# Minibinder mutations against a Flavobacterium DUF2807 domain-containing protein

Target sequence: MKKLLFICVLFLAGFTANAQSASKLEGNGKIVSQTRNTSDYDAIKISGSFDVDLVAGKEGKIALKGEENLLASVKVEVEGNTLKIYMQKNTSIRTSNGQKIEVTIPIEKITDLNLSGSGNIRSKDAIKNESFSAKLSGSGNFNLNLDTNSFQLNVSGSGNANVKGKADNFNSKLSGSGDIDAVNLNAKKVEATVSGSGNSRVTSTESITARVSGSGKIKYAGNPEKRDVKVSGSGNISKA

Starting binder sequence: SYPIFSDIGELQAFLEKLIEEGNSYGINEFLYDNFQDNEDVMARLIKIEKLYDAGDISFDEMVAMLRQVVKEQ

All structures and binding effects described here are computed, not measured.

## Helices 2 and 3 at the serine-rich surface

The first candidate, p.Tyr25Asp, replaces a tyrosine in binder helix 2 that rests against target Lys45, Ser47 and Ser116. Predicted binding is much weaker than for the starting design. No reliable bound arrangement emerges, probably because a short, charged aspartate cannot cover these strand residues as a broad aromatic ring does.

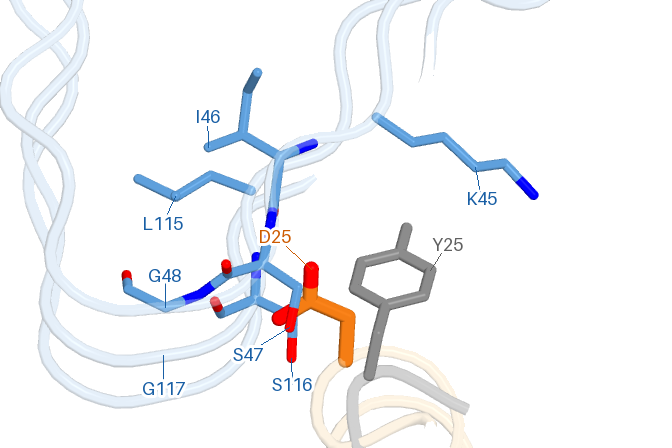
p.Tyr25Asp overlaid on the earlier pose near target Lys45, Ser47 and Ser116, with the old side chain gray, the new one orange and target residues blue. Throughout, dashed lines are the polar contacts of just the one model drawn; the discussion ignores those that don't recur across predictions.

The mutation p.Lys47Glu reverses the charge of a binder helix 3 residue with no stable target contact. Predicted binding is essentially unchanged, and the starting design remains the current lead. Glu47 also stays clear of the target, which likely explains the tolerance, although binder Glu49 gains a hydrogen bond to the backbone of target Ser118.

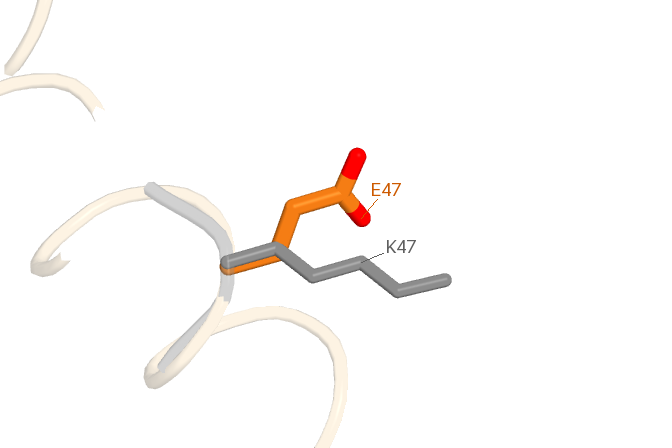
p.Lys47Glu, with no target residue near enough to be drawn.

In helix 2, p.Gly26Asp adds a side chain where the binder has no steady contact. Predicted binding is much stronger, and this candidate becomes the current lead. Asp26 only grazes target Lys45 and Ser47. Elsewhere, the backbone of binder Glu20 gains a hydrogen bond to target Lys89, while binder Lys50, Ala54 and Ser58 lose contacts with target Ser139, Arg94 and Lys24, respectively. Attraction to Lys45 may contribute, as may a firmer helix once the flexible glycine is gone.

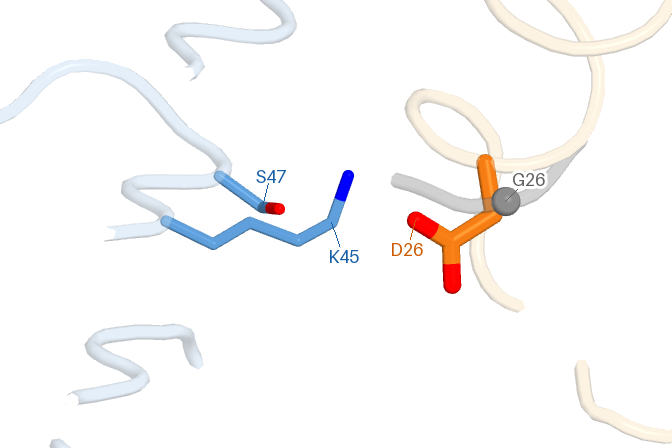
p.Gly26Asp beside target Lys45 and Ser47.

The candidate p.Glu39Ile/p.Asp53Glu alters both ends of helix 3, where Glu39 lies against target Gly196 and Asp53 hydrogen-bonds to target Ser139. Relative to the current lead, predicted binding is greatly reduced. The binder can no longer be placed with confidence. Either the loss of charge at position 39 or the longer reach at position 53 could be responsible.

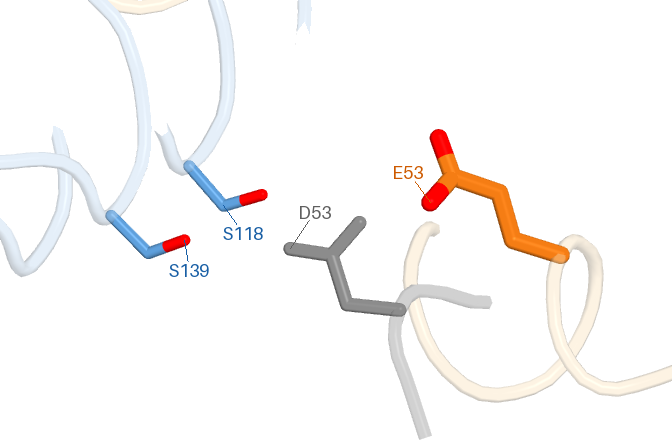
p.Asp53Glu overlaid on the earlier pose, with target Ser118 and Ser139.

## The Glu29 network and the helix 3 contacts

Binder Glu29, in helix 2, forms salt bridges with target Lys45 and Lys135, hydrogen-bonds to Asn114 and Ser116, and lies against Lys135 and Ser137. The candidate p.Glu29Asp/p.Arg67Leu shortens it and also replaces a helix 4 arginine with no steady contact. Predicted binding is far weaker, and the docking becomes uncertain. Aspartate keeps the charge but may be too short to reach all these partners, though an effect of Leu67 cannot be excluded.

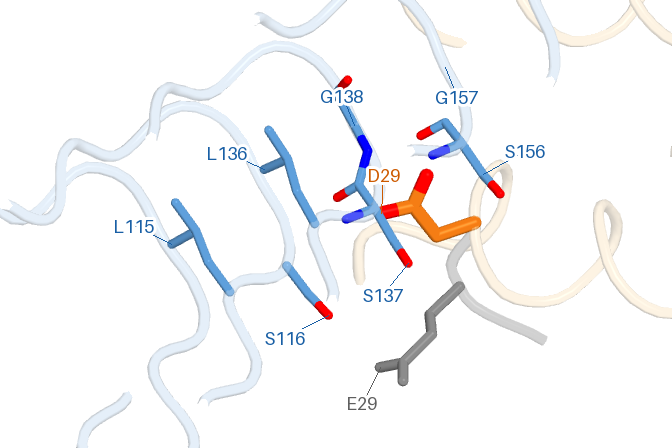
p.Glu29Asp overlaid on the earlier pose, with target Ser116, Ser137 and Ser156 among the residues drawn.

With p.Gly22Gln/p.Ile46Ala, the mutations fall on a binder loop glycine that brushes target Lys89 and Asn90, and on a helix 3 isoleucine that covers target Gly157 and Gly176. The pair sharply reduces predicted binding, leaving no dependable model of the complex. Glycines expose flat backbone that a bulky nonpolar side chain can cover, so alanine may leave a gap. Glutamine could also strain a loop shaped around glycine.

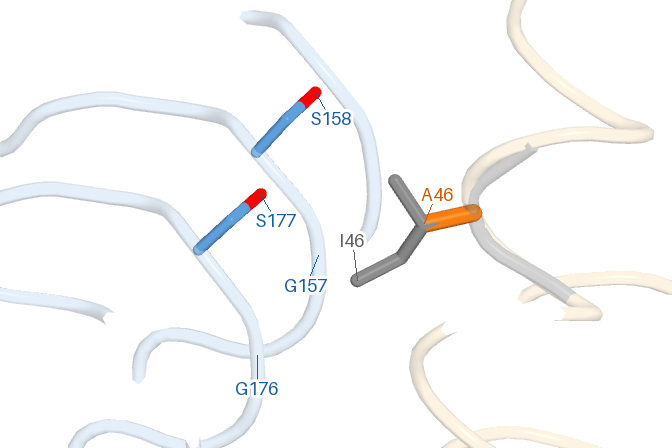
p.Ile46Ala overlaid on the earlier pose, facing target Gly157, Ser158, Gly176 and Ser177.

In p.Glu29Asn/p.Glu39Thr, neutral polar residues replace the glutamate bridging target Lys45 and Lys135 and the glutamate against target Gly196. Predicted binding is much weaker, with no well-defined placement. Asparagine lacks both the charge and the length of Glu29, a plausible cause that cannot be separated from the effect of Thr39.

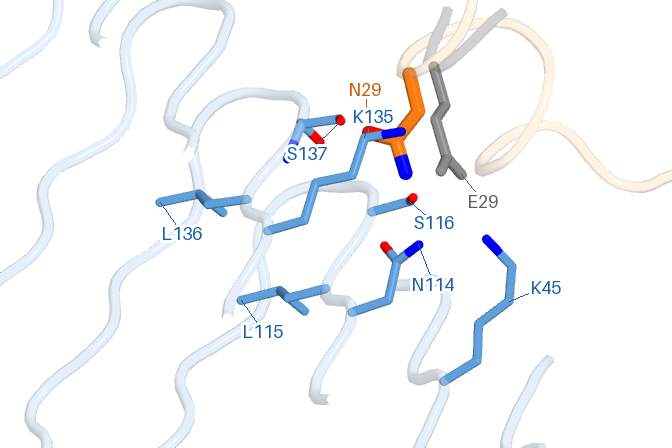
p.Glu29Asn overlaid on the earlier pose, near target Lys45, Asn114, Ser116 and Lys135.

The same two glutamates, with the same contacts, are changed in p.Glu29Met/p.Glu39Arg. Here too predicted binding is greatly reduced and the bound orientation is unresolved. Methionine has roughly the reach of glutamate but forms no salt bridges, suggesting that length alone is insufficient. Arg39 also adds positive charge toward a target surface that already carries lysines.

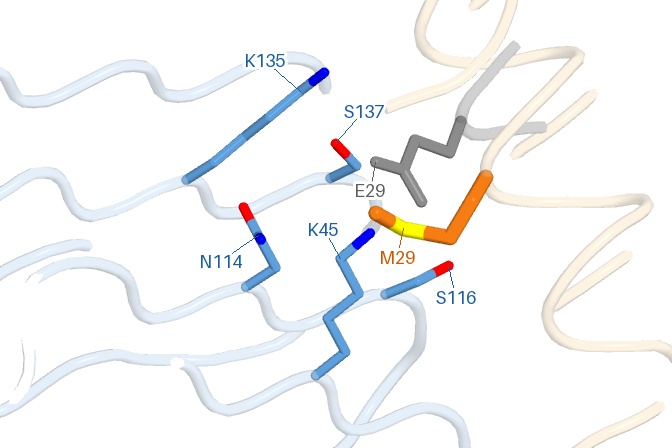
p.Glu29Met with target Lys45, Asn114, Ser116, Lys135 and Ser137.

The candidate p.Glu39Ile/p.Asp40Glu changes adjacent helix 3 residues: Glu39, against target Gly196, and Asp40, which has no steady contact. Predicted binding is improved, and both mutations enter the current lead. The binder shifts, Ile39 lies against target Ser213 as well as Gly196, and the bond between binder Glu20 and target Lys89 is lost. Glu40 remains out of contact. A nonpolar side chain plausibly suits this flat patch, but neither mutation is tested alone, and Ile39 fared poorly when paired with Glu53.

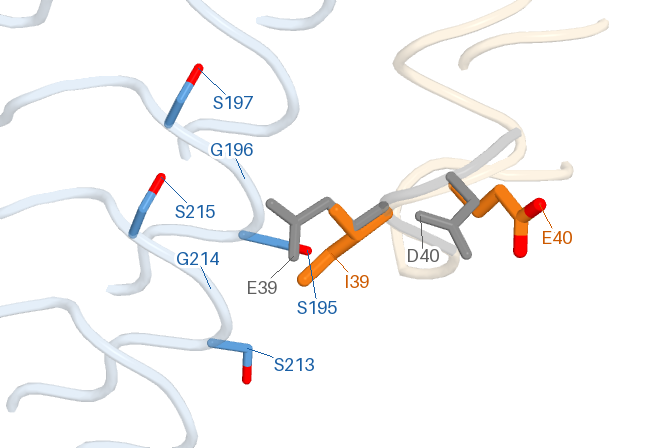
p.Glu39Ile/p.Asp40Glu near target Ser195, Gly196, Ser213 and Gly214.

Next, p.Glu29Val/p.Asp60Thr replaces the glutamate that engages target Lys45, Asn114, Ser116, Lys135 and Ser137, together with a noncontacting aspartate in helix 4. Predicted binding is much weaker. Val29 only skims Lys135 and Ser137, and Thr60 makes no steady contact. As the binder moves, its Tyr25 trades target Gly48 and Gly117 for Lys45, its Tyr32 trades Ser156 for Gly138, and its Glu49 gains Gly117. These new contacts apparently cannot make up for the lost salt bridges and hydrogen bonds.

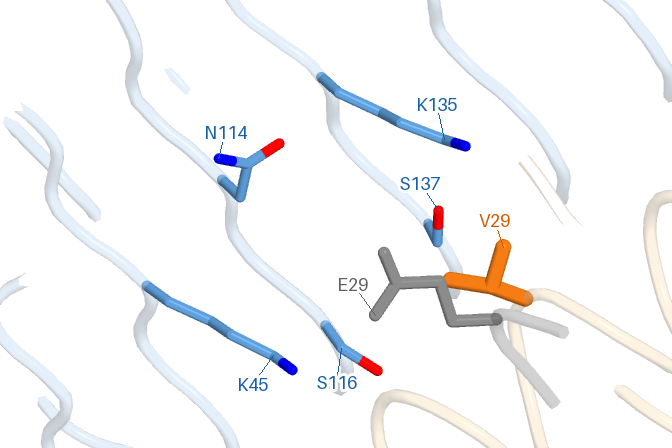
p.Glu29Val with target Lys45, Asn114, Ser116, Lys135 and Ser137.

## Acidic residues around the rim

The single mutation p.Asp53Glu lengthens a helix 3 residue that, in the current lead, makes only slight contact with target Ser139. Predicted binding is greatly reduced, and the model offers no trustworthy docking. The longer side chain seems poorly accommodated in this background, though such a faint contact does not explain so large an effect. The result suggests that Glu53 could account for the earlier loss with p.Glu39Ile/p.Asp53Glu.

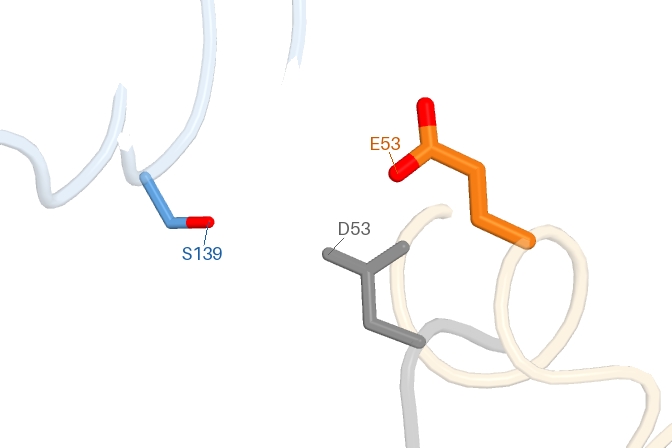
p.Asp53Glu overlaid on the earlier pose beside target Ser139.

In helix 1, p.Glu16Asp shortens a residue that has no stable contact with the target. Predicted binding is much weaker. Asp16 makes no such contact either, so the interface offers no explanation. Aspartate favors helices less than glutamate does, and an effect on the binder's own fold is possible.

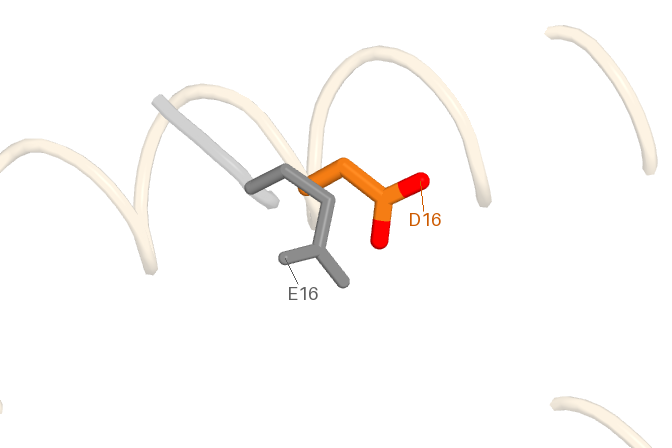
p.Glu16Asp, with no target residue within drawing range.

Binder Asp37, in the loop between helices 2 and 3, forms a salt bridge with target Lys173, and p.Asp37Asn swaps its carboxylate for an amide. The mutation leaves predicted binding far weaker and the complex poorly defined. Because asparagine is nearly the same size, the missing negative charge is the likely cause.

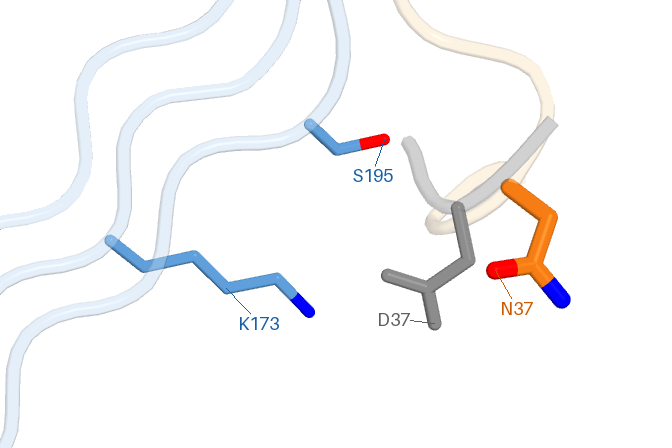
p.Asp37Asn overlaid on the earlier pose, with target Lys173 and Ser195.

The candidate p.Asp26Lys/p.Asp37Thr replaces both the aspartate grazing target Lys45 and Ser47 and the aspartate paired with target Lys173. Predicted binding is sharply reduced, and no convincing placement is found. Threonine, like asparagine, cannot keep the salt bridge, while Lys26 may be repelled by Lys45. Either change could be enough.

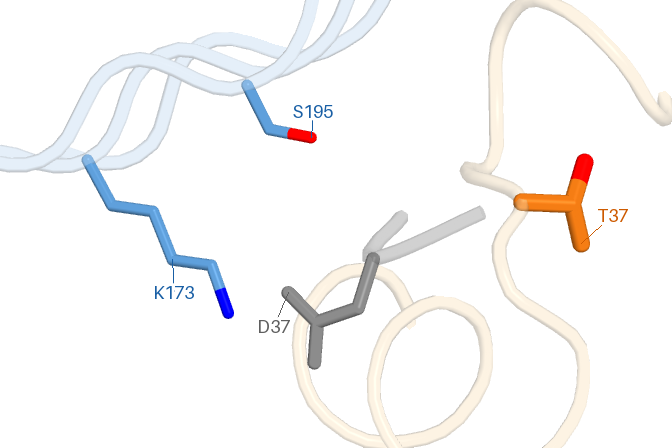
p.Asp37Thr overlaid on the earlier pose, near target Lys173 and Ser195.

At the end of helix 1, p.Glu21Asp shortens a side chain that lightly touches target Lys89. The candidate has much weaker predicted binding and an uncertain position on the target. Aspartate may fall short of the lysine or disturb the helix, but the marginal original contact leaves the size of the loss unexplained.

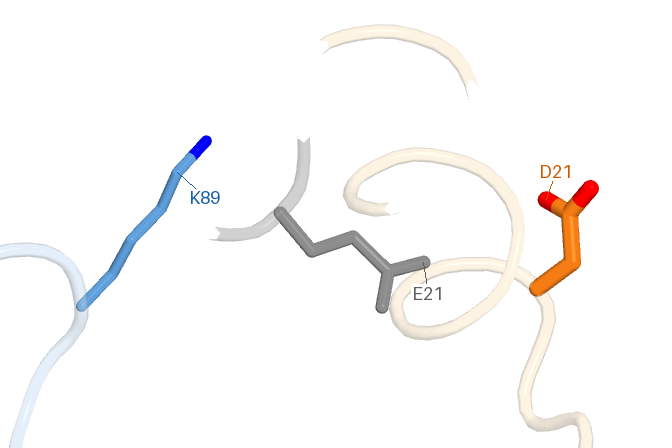
p.Glu21Asp overlaid on the earlier pose beside target Lys89.

## The Gly138–Ser139 loop and adjoining strands

The candidate p.Asn28Phe/p.Asp53Glu combines a mutation at a noncontacting helix 2 position with the lengthening of the aspartate that brushes target Ser139. Predicted binding is stronger, and this becomes the current lead. Glu53 hydrogen-bonds to Ser139, whereas Phe28 makes no steady target contact. Since p.Asp53Glu alone greatly reduced predicted binding in the same background, Phe28 makes the difference between those two candidates. It may pack within the binder and help position the helices so that Glu53 fits, but its effect without Glu53 is untested.

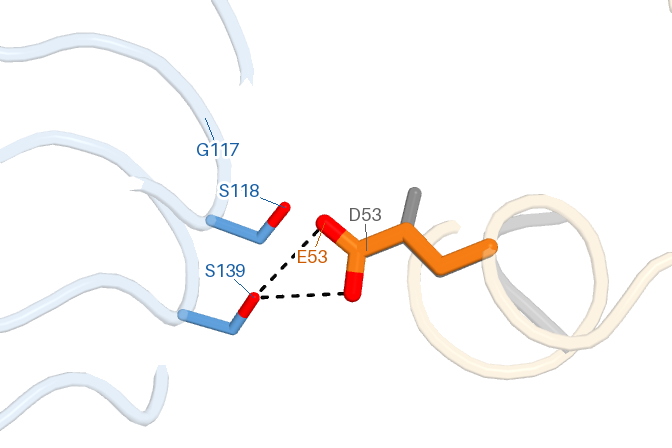
p.Asp53Glu with target Gly117, Ser118 and Ser139.

In helix 3, p.Glu49Pro/p.Glu53Ala replaces the glutamate lying against target Gly138 and the one hydrogen-bonded to target Ser139. Predicted binding is greatly reduced, and the binder has no clear bound position. Proline probably distorts the helix, and alanine cannot form the side-chain hydrogen bond. Their separate contributions are unknown.

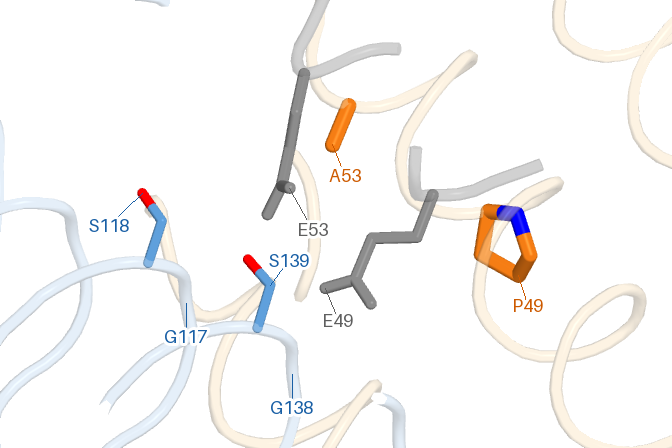
p.Glu49Pro/p.Glu53Ala overlaid on the earlier pose, with target Gly117, Ser118, Gly138 and Ser139.

The mutations p.Glu29Gln/p.Ile39Phe neutralize the glutamate bridging target Lys45 and Lys135 and enlarge the isoleucine against target Gly196 and Ser213. Predicted binding is much weaker. Gln29 hydrogen-bonds to Lys45 and Ser116 and still lies against Ser137, but the salt bridges and the bond to Asn114 are gone. Phe39 keeps the isoleucine's contacts and adds target Gly214. Loss of the charge at position 29 is the likelier cause and fits the other neutral replacements there, although the ring may also be a poor fit.

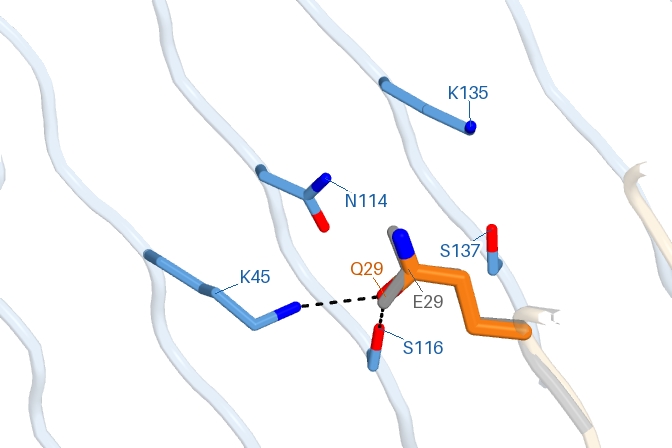
p.Glu29Gln with target Lys45, Asn114, Ser116, Lys135 and Ser137.

## The complete interface

The best design overall carries p.Gly26Asp/p.Asn28Phe/p.Glu39Ile/p.Asp40Glu/p.Asp53Glu. Its predicted binding is much stronger than that of the starting design, and its interface is modelled with confidence.

Final binder sequence: SYPIFSDIGELQAFLEKLIEEGNSYDIFEFLYDNFQDNIEVMARLIKIEKLYEAGDISFDEMVAMLRQVVKEQ

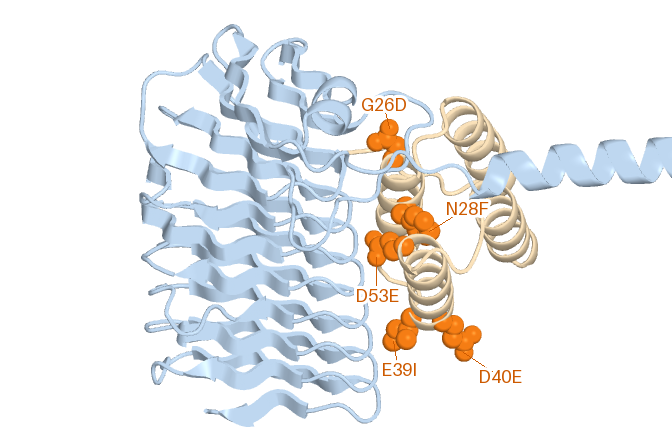
The whole final complex, with the target pale blue, the binder pale orange and side chains that differ from the start shown as orange spheres.

The predictions favor a binder that covers the target's flat serine and glycine surface with bulky side chains and meets its lysines with carboxylates. Binder Glu29 is central, linking target Lys45, Asn114, Ser116 and Lys135. Every candidate that shortens or neutralizes it has much weaker predicted binding, though each carries a second mutation. Binder Asp37 appears to need its charge for target Lys173, Asp26 is favored over glycine near Lys45, and Asp33 adds an untested salt bridge to Lys135.

For coverage, the predictions favor binder Tyr25 over target Ser47, Gly48, Ser116 and Gly117, Ile46 over Gly157 and Gly176, and Ile39, accompanied by Glu40, over Gly196 and Ser213. Binder Tyr32 and Met42 also lie on this surface, and Gln36 hydrogen-bonds to target Lys173 and Ser175, but none of these is varied. At the Gly138–Ser139 loop, binder Glu49 supplies packing and Glu53 a hydrogen bond, the latter residue being favored only alongside Phe28.

The predictions argue against shrinking the covering residues, removing acidic partners from the target's lysines or adding positive charge near them, and placing proline in helix 3. They also disfavor shortening binder Glu16 or Glu21 to aspartate, even though these residues make little or no contact with the target.